The target, a thioredoxin domain protein from Clostridia: MVKIIDIENIEQIIKENDIVLLYFSTQDCGICTSLLPKLEEMLANYPKIKSFHIPIDEIPLASGKFSVFTVPTVIVYVDGKEAIREARFISMDTLEEKISKYYSFFFGETA

The starting design, a helical minibinder of 63 residues: SAVLRTLRNTREVAKGSRTLRRIARDLMRMYRRAMRRGDEEGMRRVEELLKKLIDAVIKYLAQ

Backbone model:
Amino acid sequence: MVKIIDIENIEQIIKENDIVLLYFSTQDCGICTSLLPKLEEMLANYPKIKSFHIPIDEIPLASGKFSVFTVPTVIVYVDGKEAIREARFISMDTLEEKISKYYSFFFGETA
Amino acid sequence: SAVLRTLRNTREVAKGSRTLRRIARDLMRMYRRAMRRGDEEGMRRVEELLKKLIDAVIKYLAQ
């Protein structure tokens, strides 16, 4: 997962890729710290997903740009459009169930 | 071809939608026929219809 310091390119990346996952966090979020390794473990099974870590305490403009007002938040864009938005109490099983269907559609693979 | 692969994947992920599976099958037939005949315009027409099908599949999967 790529930690970003500049969100200007993110909208282009979302438009240019079939599936993009954004993970929003802050430094002071204990739940965010425990969720990140679980999210990276899941994403290892979906190598064609472009994934980005957005620390909104370091990039405050990201909160308004993506309408993220709580952390942790995961947004998944599919074909340039928001398809999944999960916040606060994120179920990894539910998230992966949703992602796997889109992944199979674009890449013909199951994780 | 990426077009035929996407259409085939539609049939796999949209098993609960007879309409989406039929559209994908019809577009596959149209694209294969256009390929055989060298009909570039026919191939482009299917590619444009595929963009609309992708939107419909994404909505189906969101349910």

The site lies along a helix near the target's C-terminus that carries Lys101, Tyr102, Ser104, Phe105 and Phe106, with strand residue Val78 and loop residues Asp18 and Asp79 nearby. The binder meets it with Thr6, Asn9 and Val13 on helix 1 and Ile54, Asp55, Val57, Ile58 and Leu61 on helix 3. Nothing here has been measured: the structures and all effects on binding are computed predictions. Each trial edits the best binder so far, called the reference, and is compared with it.

Trial 1 makes Thr10Ile and Ile58Lys in the starting design. Thr10 only grazes target Phe105, while Ile58 rests against target Val78, Asp79 and Tyr102. The variant ranks far worse and cannot be placed reliably on the target. Lysine might pair with the aspartate, but burying its charge in a partly hydrophobic patch could cost more, and Thr10Ile may share the blame.

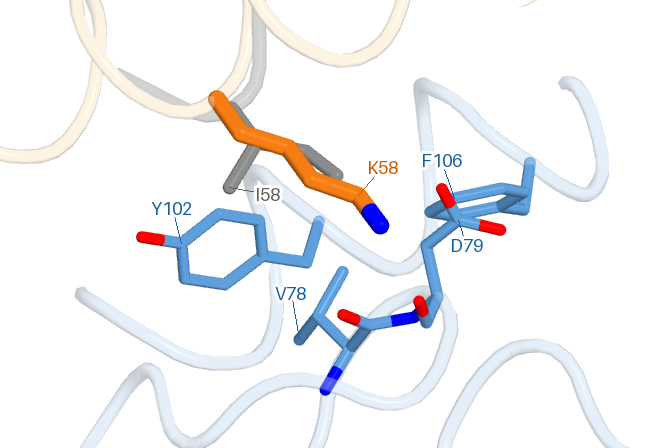
Ile58Lys laid onto the reference pose, with the old side chain gray, the new one orange, and target Val78, Asp79, Tyr102 and Phe106 blue. Dashes in these pictures mark polar contacts in a single prediction; the text follows the consensus of the predictions, so the two can differ.

Trial 2 is Ala2Arg, at the start of helix 1, where alanine has no lasting contact with the target. The result is a predicted gain. Arg2 forms a salt bridge with target Asp18, probably because the long, positive side chain spans a gap that alanine cannot. This design becomes the reference.

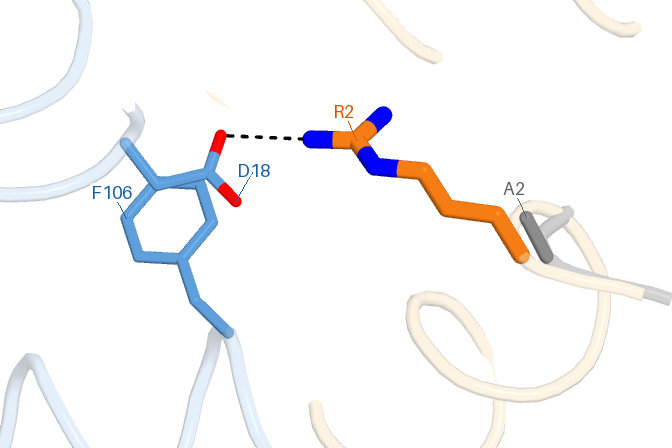
Ala2Arg with target Asp18 and Phe106.

Trial 3, Val13Met, changes a helix 1 residue that sits against target Ser104 and Phe105. The design is predicted to bind far more weakly, and no dependable complex emerges. The likely reason is fit: methionine is also hydrophobic, but it is longer and more flexible than the compact valine.

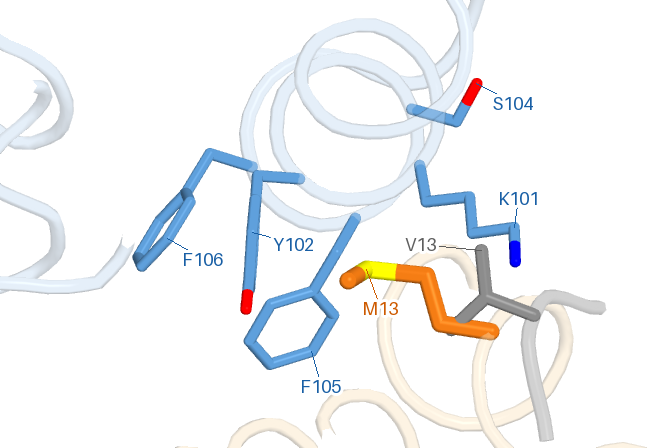
Val13Met overlaid on the reference pose, near target Lys101, Ser104 and Phe105.

Trial 4 makes Ile54Ser on helix 3, where isoleucine touches target Asp79, Phe105 and Phe106. A large predicted loss follows. Serine keeps only the Phe105 contact, and the salt bridges from binder Arg2 to target Asp18 and from binder Asp55 to target Lys81 disappear. Serine probably offers the rings too little nonpolar surface, letting the binder shift.

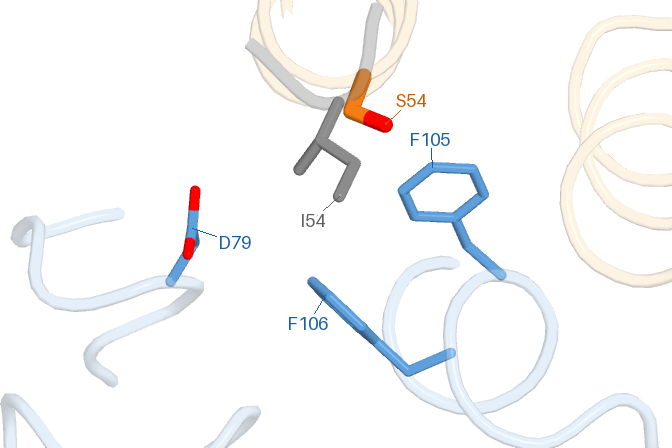
Ile54Ser with target Asp79, Phe105 and Phe106.

Trial 5 combines Glu40Val and Glu41Ala, early in helix 3, where neither glutamate engages the target. It ranks far worse. The new residues also stay clear of the target, so contacts do not explain the result. An effect on the binder's own fold is possible, since acidic residues often stabilize the start of a helix.

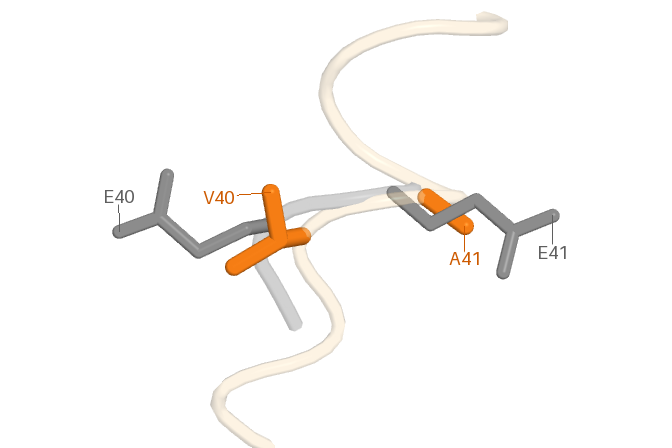
Glu40Val and Glu41Ala, with no target residue near enough to draw.

Trial 6 applies Thr10Ile and Ile58Lys again, now with Arg2 present. As before, Thr10 brushes target Phe105 and Ile58 lies against target Val78, Asp79 and Tyr102. The pair is predicted to be very damaging, and the binding mode is uncertain. The salt bridge available to Arg2 is apparently not enough to offset these edits.

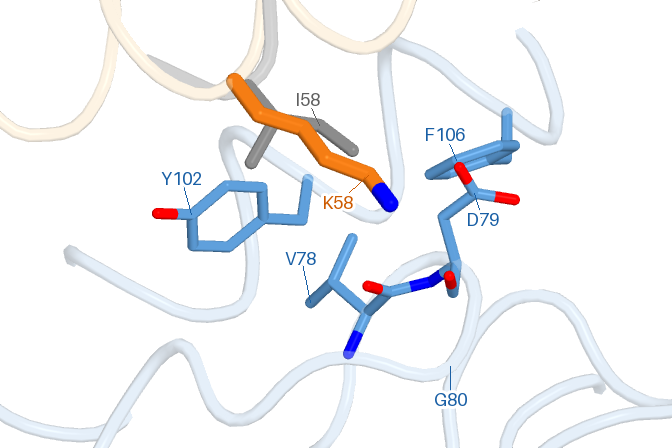
Ile58Lys superimposed on the reference pose, among target Val78, Asp79, Gly80, Tyr102 and Phe106.

Trial 7 pairs Asn9Ile with Thr10Phe. Asn9 hydrogen-bonds to the backbone of target Ser104 and Phe105 and leans on Phe105, which Thr10 just reaches. Predicted binding is far weaker, with no convincing placement. Isoleucine has no amide to make those bonds, and phenylalanine may crowd the target's ring, but the two effects cannot be separated.

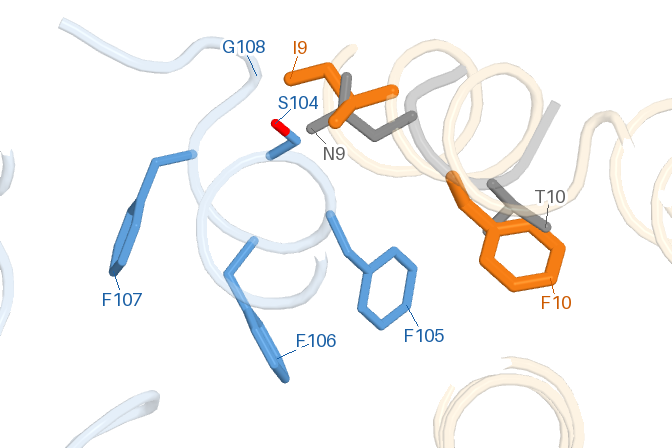
Asn9Ile and Thr10Phe laid onto the reference pose, beside target Ser104 through Gly108.

Trial 8 makes Thr6Glu and Ala62Glu. Thr6 lies against target Phe105, and Ala62, at the end of helix 3, skims target Tyr102. This design ranks far worse, and its position on the target is unresolved. Each edit brings a carboxylate close to an aromatic ring, a poor substitute for water, so either could be responsible.

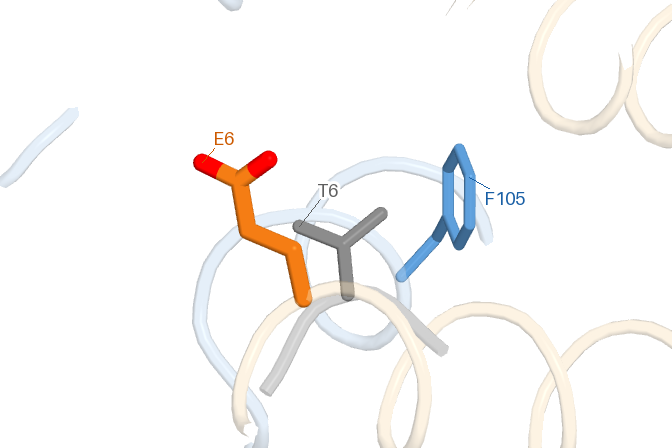
Thr6Glu overlaid on the reference pose, next to target Phe105.

Trial 9 introduces Val13Tyr and Ile54Tyr. Val13 contacts target Ser104 and Phe105, and Ile54 contacts target Asp79, Phe105 and Phe106. The predicted loss is large, and the modelled complex is unreliable. Both positions flank the same target ring, and there is probably too little room for tyrosine at one or both.

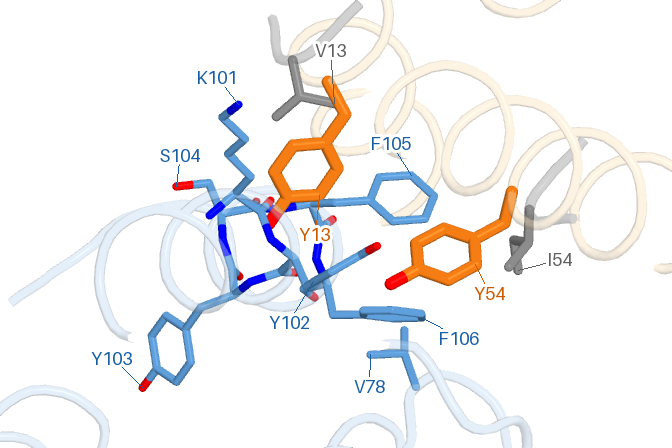
Val13Tyr and Ile54Tyr set onto the reference pose, with target Val78, Tyr102, Ser104, Phe105 and Phe106.

Trial 10 joins Arg2Ser and Asn9Ile, at the residues that pair with target Asp18 and bond to the backbone of target Ser104 and Phe105, respectively. The variant is predicted to bind far more weakly and finds no clear docking position. Serine lacks the charge and isoleucine the amide, so helix 1 plausibly loses both polar attachments.

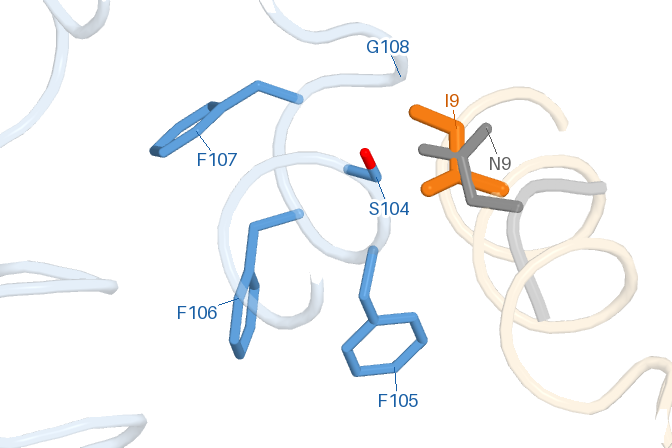
Asn9Ile superimposed on the reference pose, alongside target Ser104 through Gly108.

Trial 11 makes Glu41Ala and Asp55Ser. Glu41 is away from the interface, while Asp55 forms a salt bridge with target Lys81 but sits near the like charge of target Asp79. The edits are predicted to be tolerated, ranking about level with the reference, and are not carried forward. Ser55 only brushes those two target residues, and binder Ile58 gains contact with target Phe106. Lost attraction and relieved repulsion may cancel. The result also makes Glu40Val the likelier cause of the loss in trial 5.

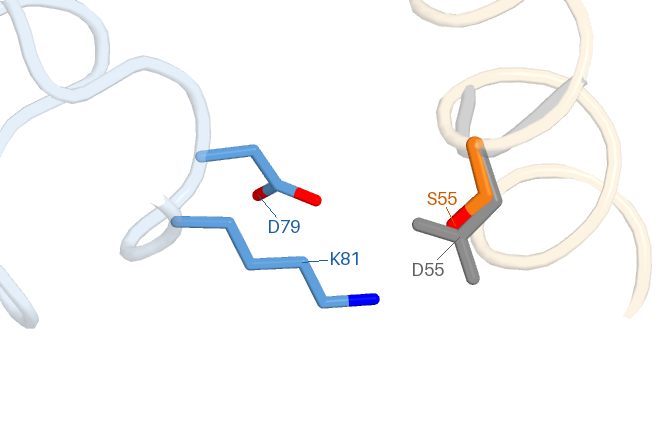
Asp55Ser with target Asp79 and Lys81.

Trial 12 tests Arg2His and Thr10Tyr, where Arg2 pairs with target Asp18 and Thr10 lightly touches target Phe105. It ranks far worse, without a trustworthy complex. Histidine is shorter than arginine and mostly uncharged, and tyrosine may be too bulky. Larger residues at position 10 have fared badly each time, though always alongside another edit.

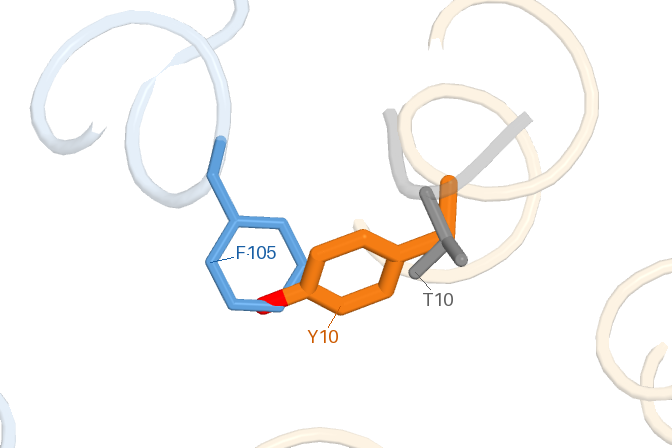
Thr10Tyr laid onto the reference pose, beside target Phe105.

Trial 13 combines Asn9Ser and Val13Arg. Both original residues meet target Ser104 and Phe105, Asn9 chiefly through hydrogen bonds and Val13 through packing. The outcome is a large predicted loss, with no well-defined binding mode. Serine may be too short to reach the target backbone, and arginine, like methionine and tyrosine, may overfill the valine's space.

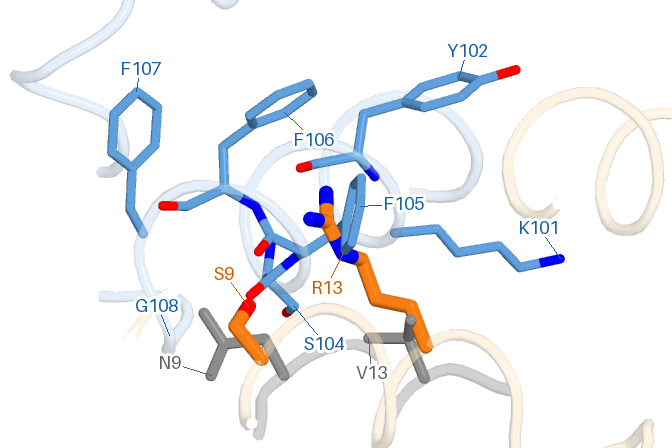
Asn9Ser and Val13Arg overlaid on the reference pose, near target Lys101, Ser104, Phe105 and Phe106.

Trial 14 is Ala62Leu alone, at a residue in glancing contact with target Tyr102. The edit is predicted to be very damaging, and the new contacts cannot be assigned with confidence. Together with the glutamate in trial 8, this suggests that the end of helix 3 needs a small side chain to lie close to the target.

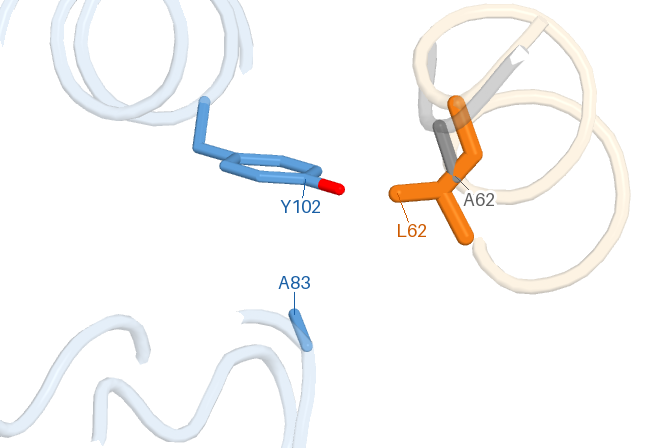
Ala62Leu with target Ala83 and Tyr102.

Trial 15 makes Thr6Leu and Leu50Ala. Thr6 rests on target Phe105, whereas Leu50, on helix 3, has no consistent target partner. The design is predicted to bind more tightly, and both edits join Arg2 in the reference. Leu6 covers target Phe105 and Phe106, binder Arg5 gains a hydrogen bond to the Phe106 backbone, and binder Ile58 now touches Phe106 too. Ala50 stays out of contact. Better hydrophobic coverage by leucine is a plausible explanation, but neither edit is tested alone.

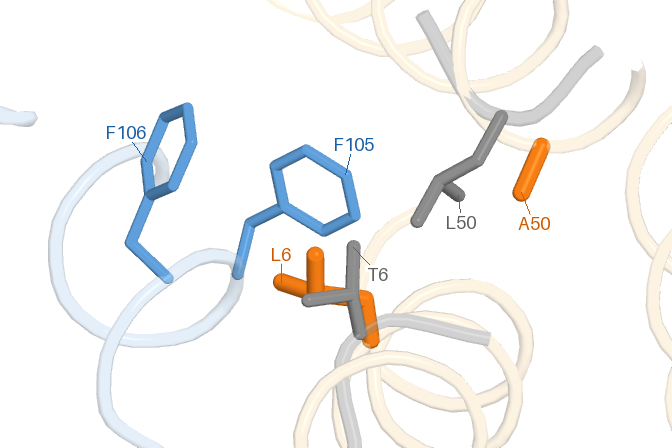
Thr6Leu and Leu50Ala with target Phe105 and Phe106.

Trial 16, Leu61Val, alters a helix 3 residue that lies against target Lys101 and Tyr102. It ranks far worse. Val61 keeps both partners, but its surroundings rearrange. Binder Ile58 trades target Phe106 for packing and a backbone hydrogen bond with Tyr102, binder Ala62 makes a backbone hydrogen bond with target Lys98, and binder Val13 loses target Ser104. The shorter side chain may tilt the binder into a poorer fit, and valine is also less suited to a helix.

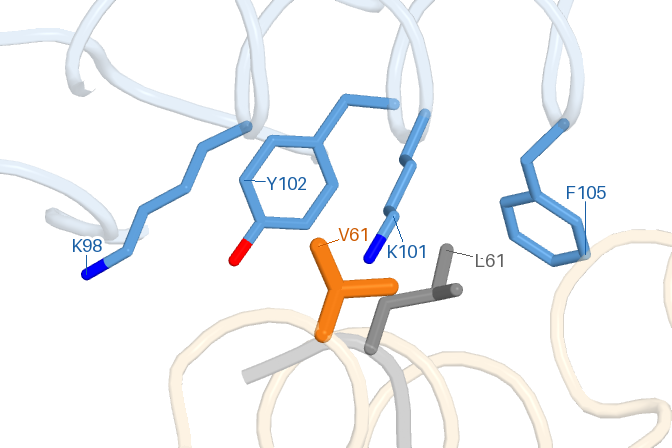
Leu61Val with target Lys98, Lys101, Tyr102 and Phe105.

Trial 17 pairs Arg2His with Ile58Val. Arg2 bridges to target Asp18, and Ile58 touches target Val78, Asp79 and Phe106. Binding is predicted to be much weaker. His2 holds no stable contact, and Val58 meets target Val78 and Tyr102, while target Asp79 passes to binder Ile54. The missing salt bridge, the shorter reach at position 58, or both could account for the loss.

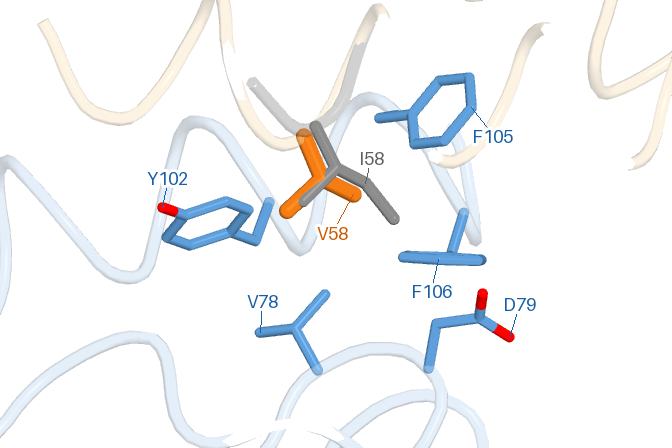
Ile58Val with target Val78, Asp79, Tyr102 and Phe106.

Trial 18 makes Arg2Ala and Asn9Ile, changing the partner of target Asp18 and the residue bonded to the backbone of target Ser104 and Phe105. The predicted loss is large, and no reliable arrangement is found. Ala2 undoes the edit favored in trial 2. Every variant at position 9 has also ranked far worse, which suggests that the amide matters, although none isolates it.

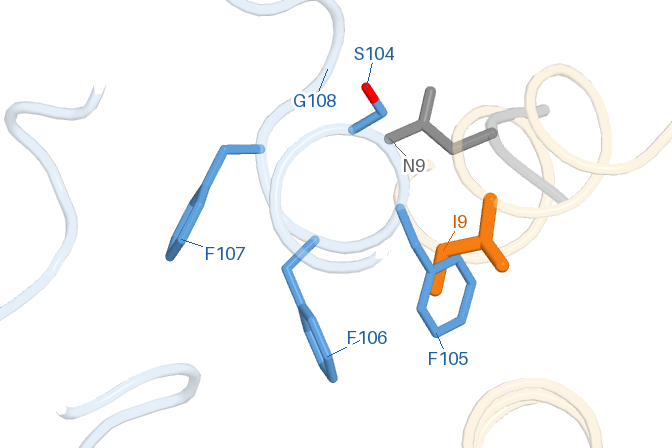
Asn9Ile set onto the reference pose, with target Ser104 through Gly108.

Trial 19 combines Ile54Thr and Asp55Ser. In this reference Ile54 touches target Phe105, and Asp55 lies near target Asp79 without its earlier salt bridge. The variant ranks better and becomes the reference. Thr54 contacts target Phe105 and Phe106, while Ser55 only grazes Asp79. Unlike serine or tyrosine, threonine shares isoleucine's compact, beta-branched shape, which may preserve the packing, and Ser55 probably relieves repulsion. Asp55Ser brought no gain in trial 11, but the background differs, so neither edit can take sole credit.

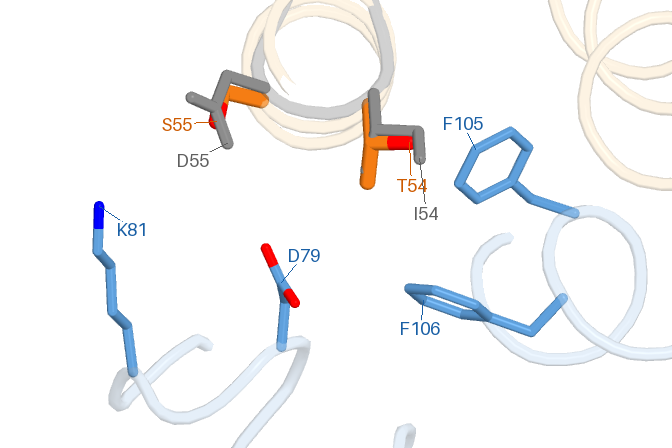
Ile54Thr and Asp55Ser with target Asp79, Lys81, Phe105 and Phe106.

The best design overall carries Ala2Arg, Thr6Leu, Leu50Ala, Ile54Thr and Asp55Ser. It ranks far better than the start, and its interface is predicted with confidence.

Its sequence: SRVLRLLRNTREVAKGSRTLRRIARDLMRMYRRAMRRGDEEGMRRVEELAKKLTSAVIKYLAQ

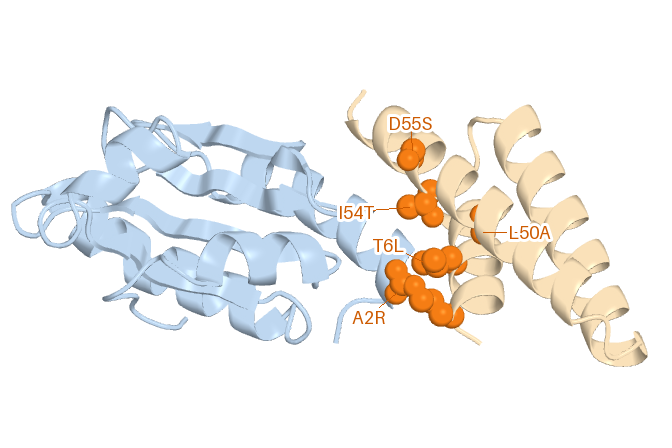
The whole final complex, with the target pale blue, the binder pale orange and the side chains that differ from the start as orange spheres.

The predictions favor a binder that closely surrounds target Phe105 and extends onto Phe106. On the binder, that means leucine at position 6, a compact valine at 13 and a beta-branched residue at 54, supported by the unedited Val57. Binder Ile58 and Leu61 appear to need their full aliphatic length to cover the neighboring patch of target Val78, Asp79, Lys101 and Tyr102. At the rim, the favored design has Arg2 pairing with target Asp18, Arg5 and Asn9 bonding to the backbone at the end of the target helix, and an uncharged residue at 55 beside target Asp79.

The predictions argue most directly against enlarging binder Val13 or Ala62, shortening Leu61, or reducing position 54 to serine. On the weaker evidence of paired edits, they also disfavor charges at 6 and 58, bulk at 10, replacing Asn9, and valine at 40, even though that position lies away from the target.